An acidic protein surface poses a chemical problem for a binder. Carboxylates are comfortable in water, and covering them carries a cost that hydrogen bonds, salt bridges or nearby nonpolar packing must repay. The target here, a DUF2283 domain-containing protein from Corynebacterium, presents such a surface, with aspartates and glutamates scattered among alanines, a valine and a tyrosine. The binder is a nanobody of 124 residues.

Target sequence: MNFNYDPEADAAYLAISQSGALPEKQISAITTEGMEGEIEIDVDEDGKVIGIEFVNASLILPADYLRK

Starting nanobody: QVQLQESGGGLVQTGGSLRLSCKASGRTSSTRFMAWSRQAPGKQREFVASIVLKNGNAYYSGSVKGRFTVSRDNAKETVYLQMNDLKPEDSAVYYCAAIARTFDEDSPGPVAYWGRGTQVTVSS

A model of the two together, with the target as the first chain:
Amino acid sequence: MNFNYDPEADAAYLAISQSGALPEKQISAITTEGMEGEIEIDVDEDGKVIGIEFVNASLILPADYLRK
Amino acid sequence: QVQLQESGGGLVQTGGSLRLSCKASGRTSSTRFMAWSRQAPGKQREFVASIVLKNGNAYYSGSVKGRFTVSRDNAKETVYLQMNDLKPEDSAVYYCAAIARTFDEDSPGPVAYWGRGTQVTVSS
């Protein structure tokens, strides 16, 4: 899997499908109390999950995972 | 490309308020969320607040939560940062960012566009 973290944007993207696929729909606003960011899931026209975006990634993902 | 213009900075006394604006222009359709960061002399740039453009959800660093409010006006392609109860520690250059997503085969993922910044100085 291809995980891409941009520290200037503080956003990360986990690509599940091959590059170049475009989302048709998103599941957005996946968050809860105490979480200072959200997860968004990209879904293609066939209903397949193609990627996962982490908004404010440093505030919602473990620092050990982002430092690699 | 997205171009960003911050405005509203200035000098204010401790306990005062300022409202910053950030107007986005250019190819804004791929922008997912916008953020405010700040940098004081001799310090690393730090996250202040963000707002997701599609749903309006806002997120804050612990140091500003309860004092700062980020908001959006999608029709004007503008986000605002209302800063209340300002402290000398809030003095910094405040930067606006627009975070877009690319699906480029070589570099899929987020990309940030930054403004030039606006100075906020809080006197004691």

Numbering runs sequentially along each chain, not by an antibody scheme. All structures and outcomes here are computer predictions of binding, and none is measured. Each candidate is made from the best design so far, called the parent, and compared with it. Edited residues always belong to the nanobody.

At the start, the nanobody's CDR2 loop lies against target Glu36, Gly37 and Glu38. Arg32 in CDR1 and Arg101 in CDR3 form salt bridges to the target, while other CDR3 residues reach along the strand carrying target Ala11 and Tyr13 and into the loop beyond.

The first candidate changes Tyr59 to Ala in CDR2 and is expected to be a far weaker binder. The tyrosine lies across target Glu36, Gly37 and Glu38 and hydrogen bonds to Glu38. With alanine, the nanobody has no reliably predicted position on the target. Glycine leaves the backbone exposed for a flat ring to rest on, and a methyl group probably cannot replace either that packing or the hydrogen bond.

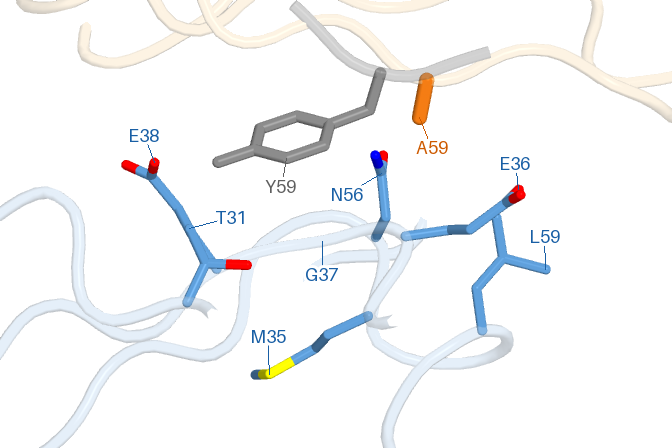
Tyr59 to Ala beside target Glu36, Gly37 and Glu38, with the old side chain gray, the new one orange and the target's residues blue. Here and below, any dashes link polar atoms that lie close in one sampled model; only those that persist from model to model count as bonds in the text.

Candidate 2 combines Glu105 to Asn with Pro110 to Phe, both in CDR3, and predicted affinity is essentially unchanged. Glu105 rests against target Ser19, whereas asparagine only brushes Gln18 and Gly20. Phenylalanine keeps the proline's contacts with target Ala11 and Ala12 and adds Asn4, Asp6 and Tyr13. Covering more surface brings no net gain in this pairing, and the parent stays.

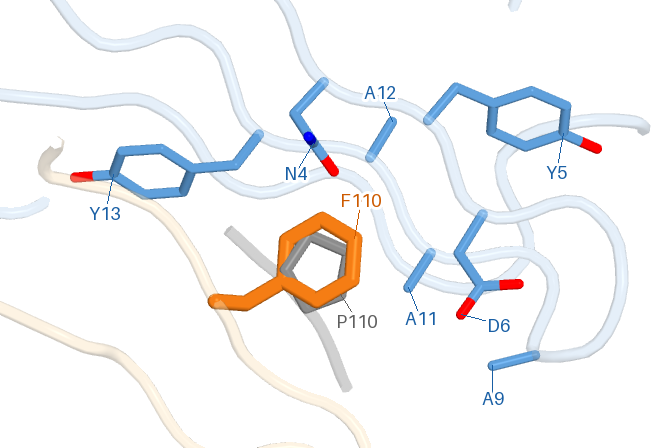
Pro110 to Phe near target Asn4, Asp6, Ala11, Ala12 and Tyr13.

With Tyr59 to Glu, candidate 3 is predicted to bind much more weakly. The ring's contacts with target Glu36 through Glu38 give way to an uncertain docking arrangement. Glutamate has no aromatic face and, when ionized, cannot donate a hydrogen bond to Glu38. Charge repulsion may add to the harm, although alanine shows that a large loss does not require it.

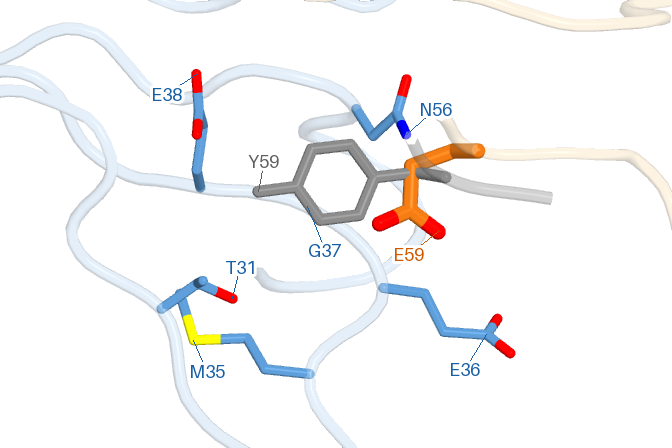
Tyr59 to Glu near target Glu36, Gly37 and Glu38.

In candidate 4, Lys54 to Phe in CDR2 accompanies Phe103 to Tyr in CDR3, and the pair is computed to be unfavorable. In the parent, Lys54 grazes target Gln26, and Phe103 sits against target Leu22 and Pro23. The candidate's placement is too uncertain to assign new contacts. Losing a positive charge near an acidic target could matter, as could adding a hydroxyl beside nonpolar residues, but the two cannot be separated.

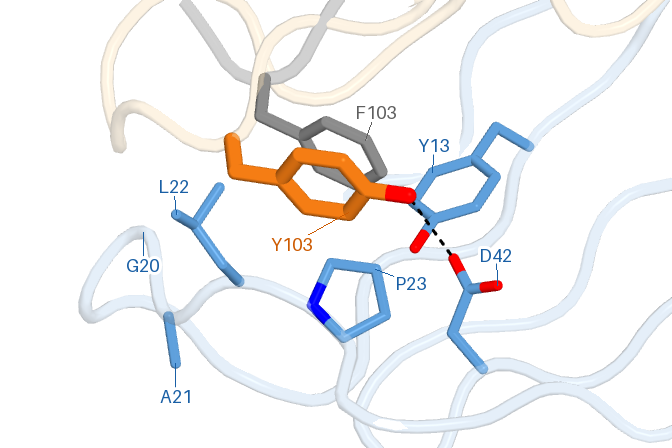
Phe103 to Tyr near target Tyr13, Leu22 and Pro23.

Pro108 to Thr, the CDR3 edit in candidate 5, leaves the modelled interface about as good as before. Threonine preserves the backbone hydrogen bond to target Asn4 and adds packing against Tyr13 and Ala15. Elsewhere, Arg101 loses its salt bridge to target Asp42, Glu105 leaves target Ser19, and Pro110 leaves target Ala12. Gains and losses appear to cancel, and the edit is not kept.

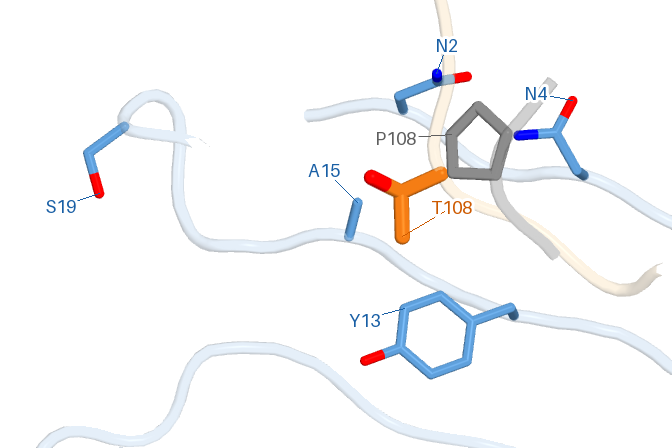
Pro108 to Thr near target Asn4, Tyr13 and Ala15.

Candidate 6 makes Phe33 to Leu in CDR1 and Pro110 to Asp, and is expected to be a stronger binder. Phe33 covers target Ala11 and Val55, while the smaller leucine retains only Val55. Asp110 exchanges the proline's contacts with target Ala11 and Ala12 for Tyr13, and lies close to the like charge of Glu53. These local changes hardly explain a gain.

The surroundings offer a possible reason. The nanobody's Ala35 now meets target Ala9, and its framework Phe47 moves from target Asn56 to Glu8 and Ala9. Glu105 loses target Ser19, and Pro108 loses its hydrogen bond to target Asn4. The nanobody may be settling more closely onto the Glu8–Ala9 loop. Neither edit can be credited alone, and both pass into the new parent.

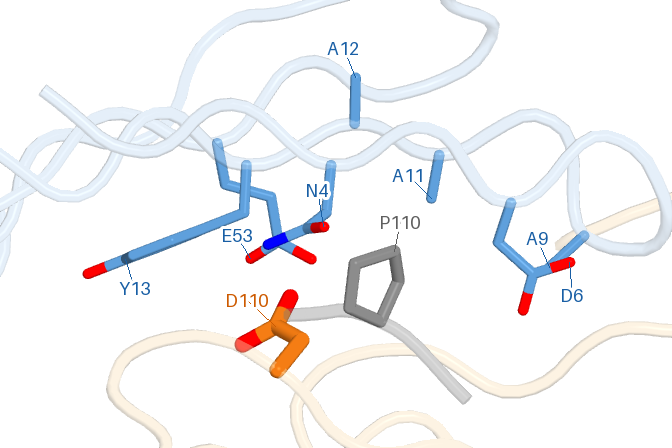
Pro110 to Asp near target Ala11, Ala12, Tyr13 and Glu53.

Candidate 7 pairs Arg101 to Val with Pro108 to Thr, a combination expected to enhance affinity. Arginine's salt bridge to target Asp42 is replaced by valine packing against Tyr13. At position 108, proline touches target Ala15 and Gln18, and threonine keeps Ala15. Phe103 gains target Ile50, although Arg32 loses its salt bridge to target Glu53 and Leu33 loses target Val55.

An exposed salt bridge competes with water, so compact nonpolar packing could be worth more here. Thr108 was neutral by itself, but in a different parent, which leaves the division of credit open. Both edits are carried forward.

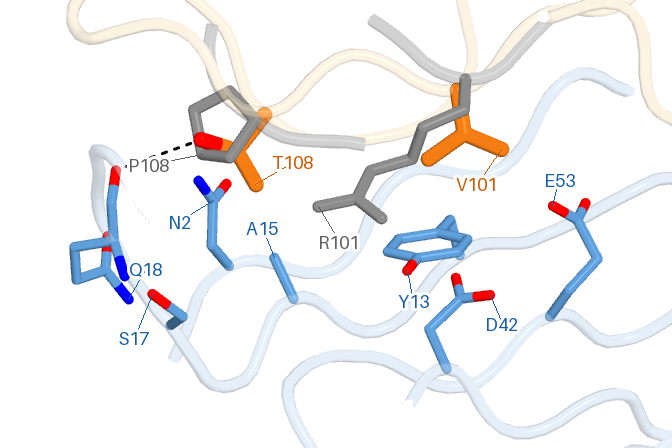
Arg101 to Val and Pro108 to Thr near target Tyr13, Ala15, Gln18 and Asp42.

For candidate 8, with Val52 to Lys and Tyr59 to Ala in CDR2, the modelled interface deteriorates sharply. Val52 packs against target Glu38 and Val55, and Tyr59 by now covers target Val55 and Asn56 as well as Glu36 through Glu38. No dependable arrangement emerges after the edits. Removing the tyrosine was enough for such a loss earlier, so all we learn about lysine is that it offers no rescue.

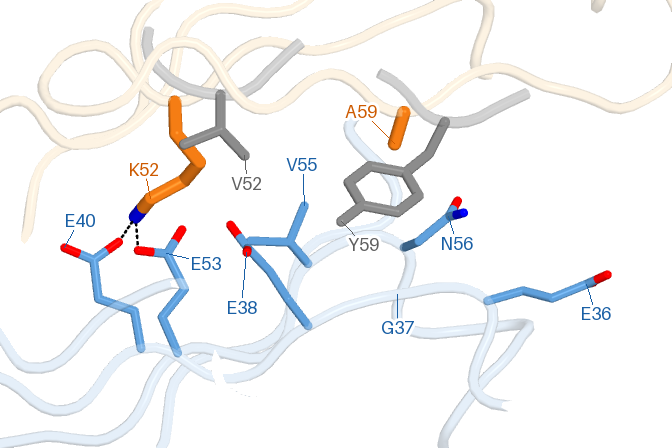
Val52 to Lys and Tyr59 to Ala near target Glu36, Gly37, Glu38, Val55 and Asn56.

Leu33 to Thr and Val101 to Leu give candidate 9, which is predicted to bind more weakly. Leu33, which touches target Ala11 in this parent, gives way to a threonine that hydrogen bonds to Glu53. Leu101 keeps target Tyr13 and reaches Pro23. Meanwhile Phe103 shifts from target Pro23 and Ile50 to Gly20 and Ala21, and Thr108 loses target Ala15. The longer leucine may crowd the ring aside, but either edit could cause the decline.

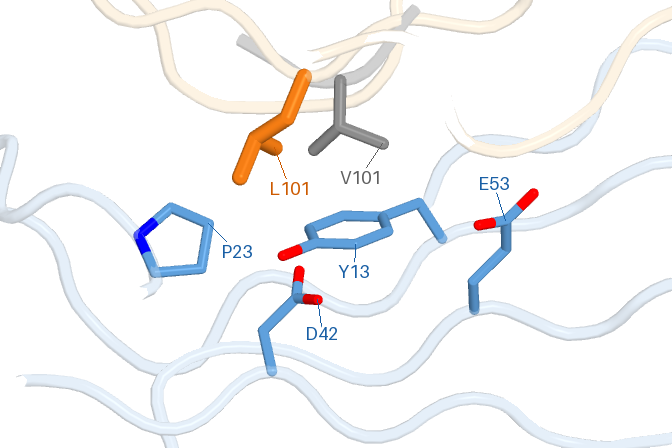
Val101 to Leu near target Tyr13 and Pro23.

Candidate 10 makes Leu33 to Thr alone, and this is expected to reduce affinity. The contact with target Ala11 disappears, and threonine only skims Val55. Ala35 loses target Ala9, and Phe47 loses target Glu8. New polar contacts, from Arg32 to target Glu53 and from Ser37 and Asp110 to the backbone of target Glu8 and Ala12, do not compensate. Threonine is probably too short and polar for this spot, and it could account for the preceding result without any harm from Leu101.

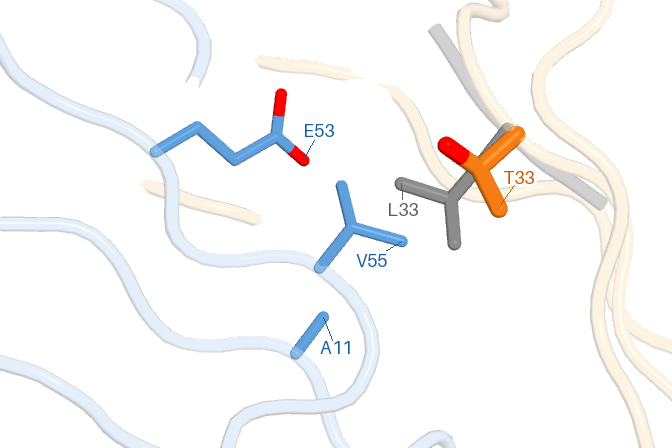
Leu33 to Thr near target Ala11, Glu53 and Val55.

The edit in candidate 11 is Thr108 to Val, and it is computed to be neutral. Both side chains rest on target Ala15. They have nearly the same branched shape, so the threonine hydroxyl seems dispensable in this parent, which remains in place.

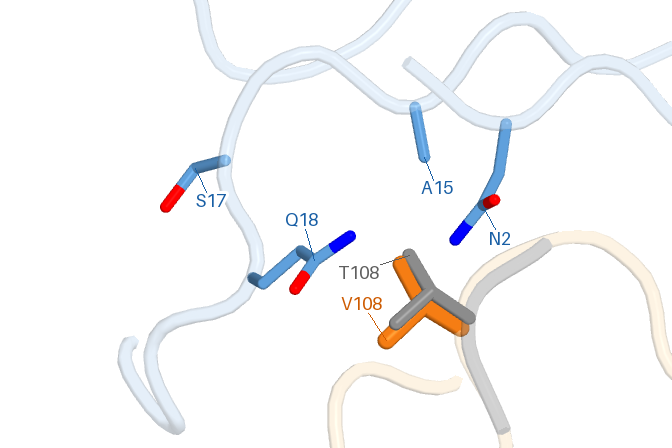
Thr108 to Val near target Asn2 and Ala15.

Candidate 12 changes Glu105 to Thr and is predicted to bind about as tightly as the parent. Glutamate has no persistent partner here, and threonine makes only glancing contact with target Gln18, Ser19 and Gly20. Removing a negative charge probably matters little where it faces mostly water.

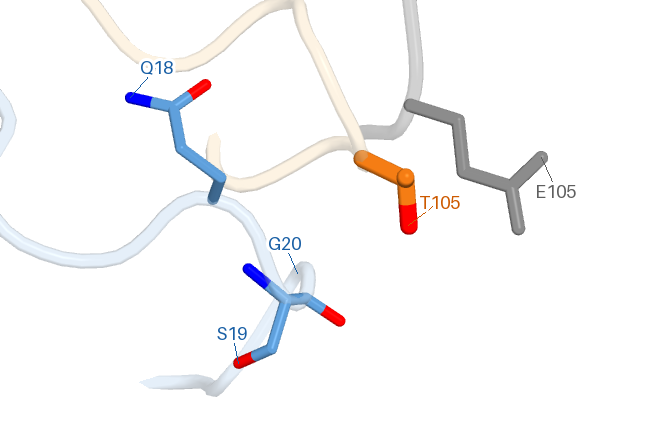
Glu105 to Thr near target Gln18, Ser19 and Gly20.

With Glu105 to His in candidate 13, expected affinity again holds steady. Where glutamate makes no lasting contact, the imidazole ring merely brushes target Gln18 through Gly20. Such tolerance of different side chains suggests a position at the rim of the interface. Glu105 stays.

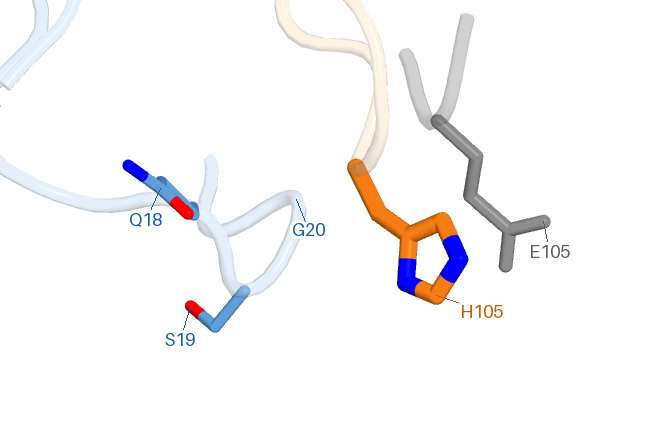
Glu105 to His near target Gln18, Ser19 and Gly20.

Candidate 14 joins Arg32 to Ser with Tyr59 to Thr, and the result is computed to be highly unfavorable. The edits remove Arg32's salt bridge to target Asp42 and the ring that covers target Glu38 and its neighbors, leaving the binding geometry unresolved. Threonine has a hydroxyl but lacks tyrosine's reach and flat face. That could explain the whole loss, so the arginine's own worth remains unknown.

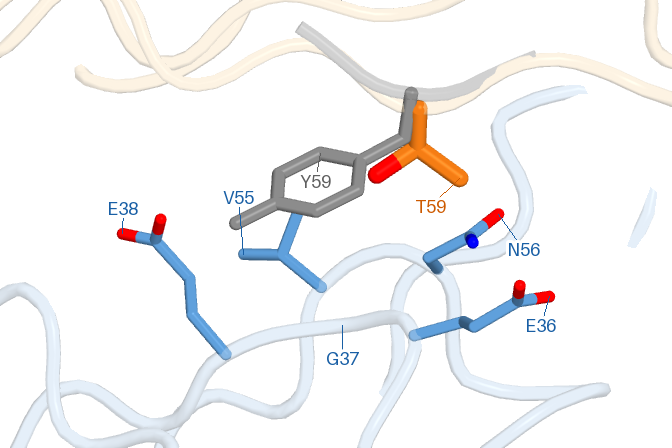
Tyr59 to Thr, laid onto the parent's pose, near target Glu36, Gly37, Glu38, Val55 and Asn56.

Ser50 to Asp in CDR2 and Ala112 to Gly in CDR3 make up candidate 15, which is expected to be a much weaker binder. Ser50 lightly touches target Ala9 and Val55, and Ala112 lightly touches target Asp6. The candidate cannot be placed with confidence, and such slight contacts do not explain so large a loss. Aspartate may bury a charge near target Asp10, or glycine may loosen CDR3, but neither edit is tested alone.

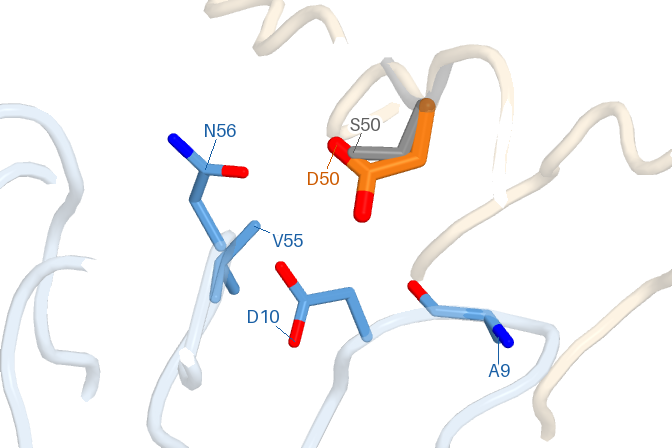
Ser50 to Asp, laid onto the parent's pose, near target Ala9, Asp10, Val55 and Asn56.

In candidate 16, Leu33 to Tyr comes with Phe103 to Asp, and the modelled interface deteriorates. Tyr33 packs against target Glu53 and Val55 in place of Ala11. Asp103 finds no lasting partner where phenylalanine met target Tyr13, Pro23 and Ile50. Phe47 returns to target Asn56, and both it and Ala35 leave the target's Glu8–Ala9 loop. Arg32 regains target Glu53, and Ser37 bonds to the backbone of target Glu8. The lost nonpolar contacts at 103 and the shifted framework are both plausible causes.

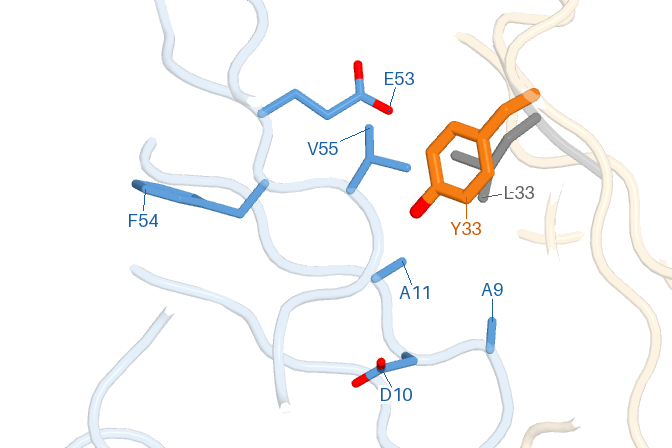
Leu33 to Tyr near target Ala11, Glu53 and Val55.

Candidate 17 carries Tyr59 to Asn and is predicted to bind far more weakly. In place of the tyrosine's broad packing and its hydrogen bond to target Glu38, there is no well-defined complex. Asparagine is uncharged and can donate hydrogen bonds, so those properties alone are apparently insufficient. Like the other replacements here, it lacks the ring and the reach.

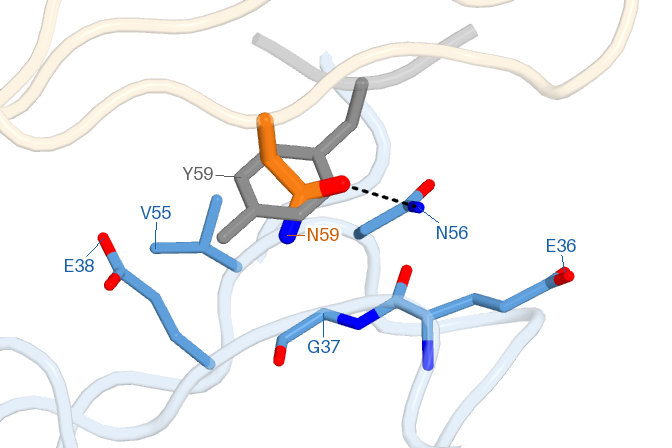
Tyr59 to Asn near target Glu36, Gly37, Glu38, Val55 and Asn56.

Thr102 to Ser, in the CDR3 of candidate 18, is expected to enhance affinity. Neither residue makes steady contact with the target. The neighboring Phe103, however, gains target Ala15, Ser17 and Ala21, while Thr108 releases target Ala15. Removing threonine's methyl group gives the backbone more freedom, which may let the ring settle more fully against the target. The candidate becomes the parent.

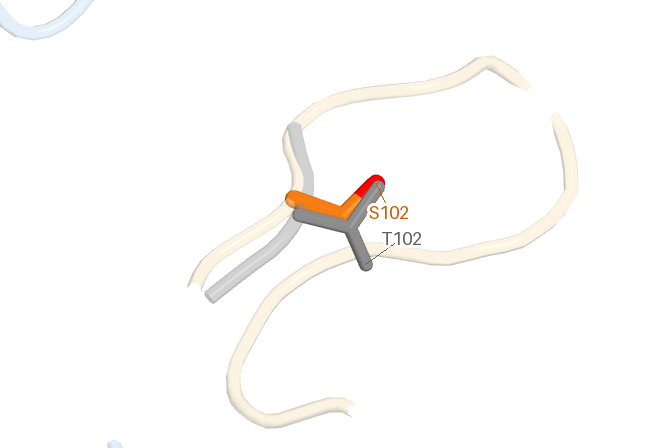
Thr102 to Ser, with no target residue close enough to be drawn.

Candidate 19 makes Lys54 to Asn and Phe103 to Leu, and is expected to reduce affinity greatly. Lysine's packing on target Ser28 becomes hydrogen bonding from asparagine to Gln26 and Ser28. Phe103 contacts target Tyr13, Ala15, Ser17, Ala21, Pro23 and Ile50, and its backbone hydrogen bonds to that of Gly20, whereas leucine reaches only Leu22. Val101 slips from target Tyr13 to Pro23, and Thr108 loses a hydrogen bond to target Asn2. Loss of the ring's packing is the likelier cause, although the lysine's charge is removed too. The parent is retained.

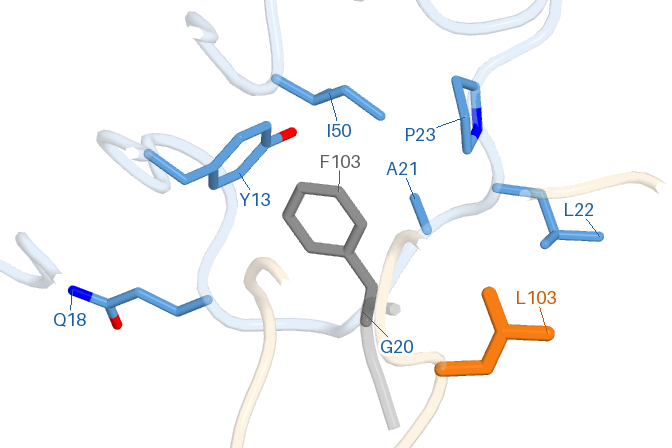
Phe103 to Leu near target Tyr13, Gly20, Ala21, Leu22, Pro23 and Ile50.

The best design overall is candidate 18, which carries Phe33 to Leu, Arg101 to Val, Thr102 to Ser, Pro108 to Thr and Pro110 to Asp. It is predicted to bind far more tightly than the starting nanobody, with a confidently modelled interface.

Final nanobody: QVQLQESGGGLVQTGGSLRLSCKASGRTSSTRLMAWSRQAPGKQREFVASIVLKNGNAYYSGSVKGRFTVSRDNAKETVYLQMNDLKPEDSAVYYCAAIAVSFDEDSTGDVAYWGRGTQVTVSS

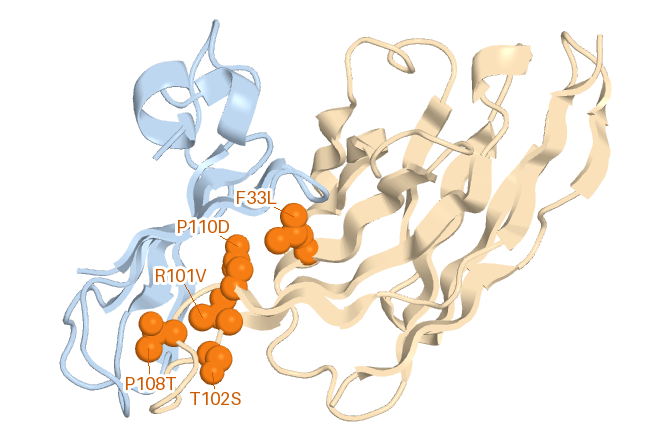
The whole final complex, with the target pale blue, the binder pale orange and the side chains that differ from the start shown as orange spheres.

The predictions favor a binder that brings aromatic rings to two separate patches of this target. Tyr59 lies over target Glu36 through Glu38, Val55 and Asn56, and joins the nanobody's Asn55 and Asn57 in hydrogen bonding to Glu38. Every replacement tried there fares far worse, though none is aromatic. Phe103 nestles among target Tyr13, Ala15, Pro23 and Ile50. The evidence for it is less direct, since it is only ever replaced alongside another edit.

Around these rings, the predictions favor moderate nonpolar side chains: leucine at 33, and valine at 101 against target Tyr13. Serine is preferred to threonine at 102, and threonine or valine serves at 108. The nanobody's Ala35, Phe47, Ile99 and Trp114 cover the target's Glu8–Ala9 loop, while Arg32 keeps a salt bridge to target Asp42. Position 105 tolerates varied polar residues, and Asp110 is accommodated despite nearby target Glu53.

The edits to avoid are nonaromatic residues at 59 and threonine at 33, with caution warranted over replacing Phe103 or placing an acid at 50. Acidic as this target is, the modelled complexes favor close packing around a few well-placed hydrogen bonds over simply adding salt bridges.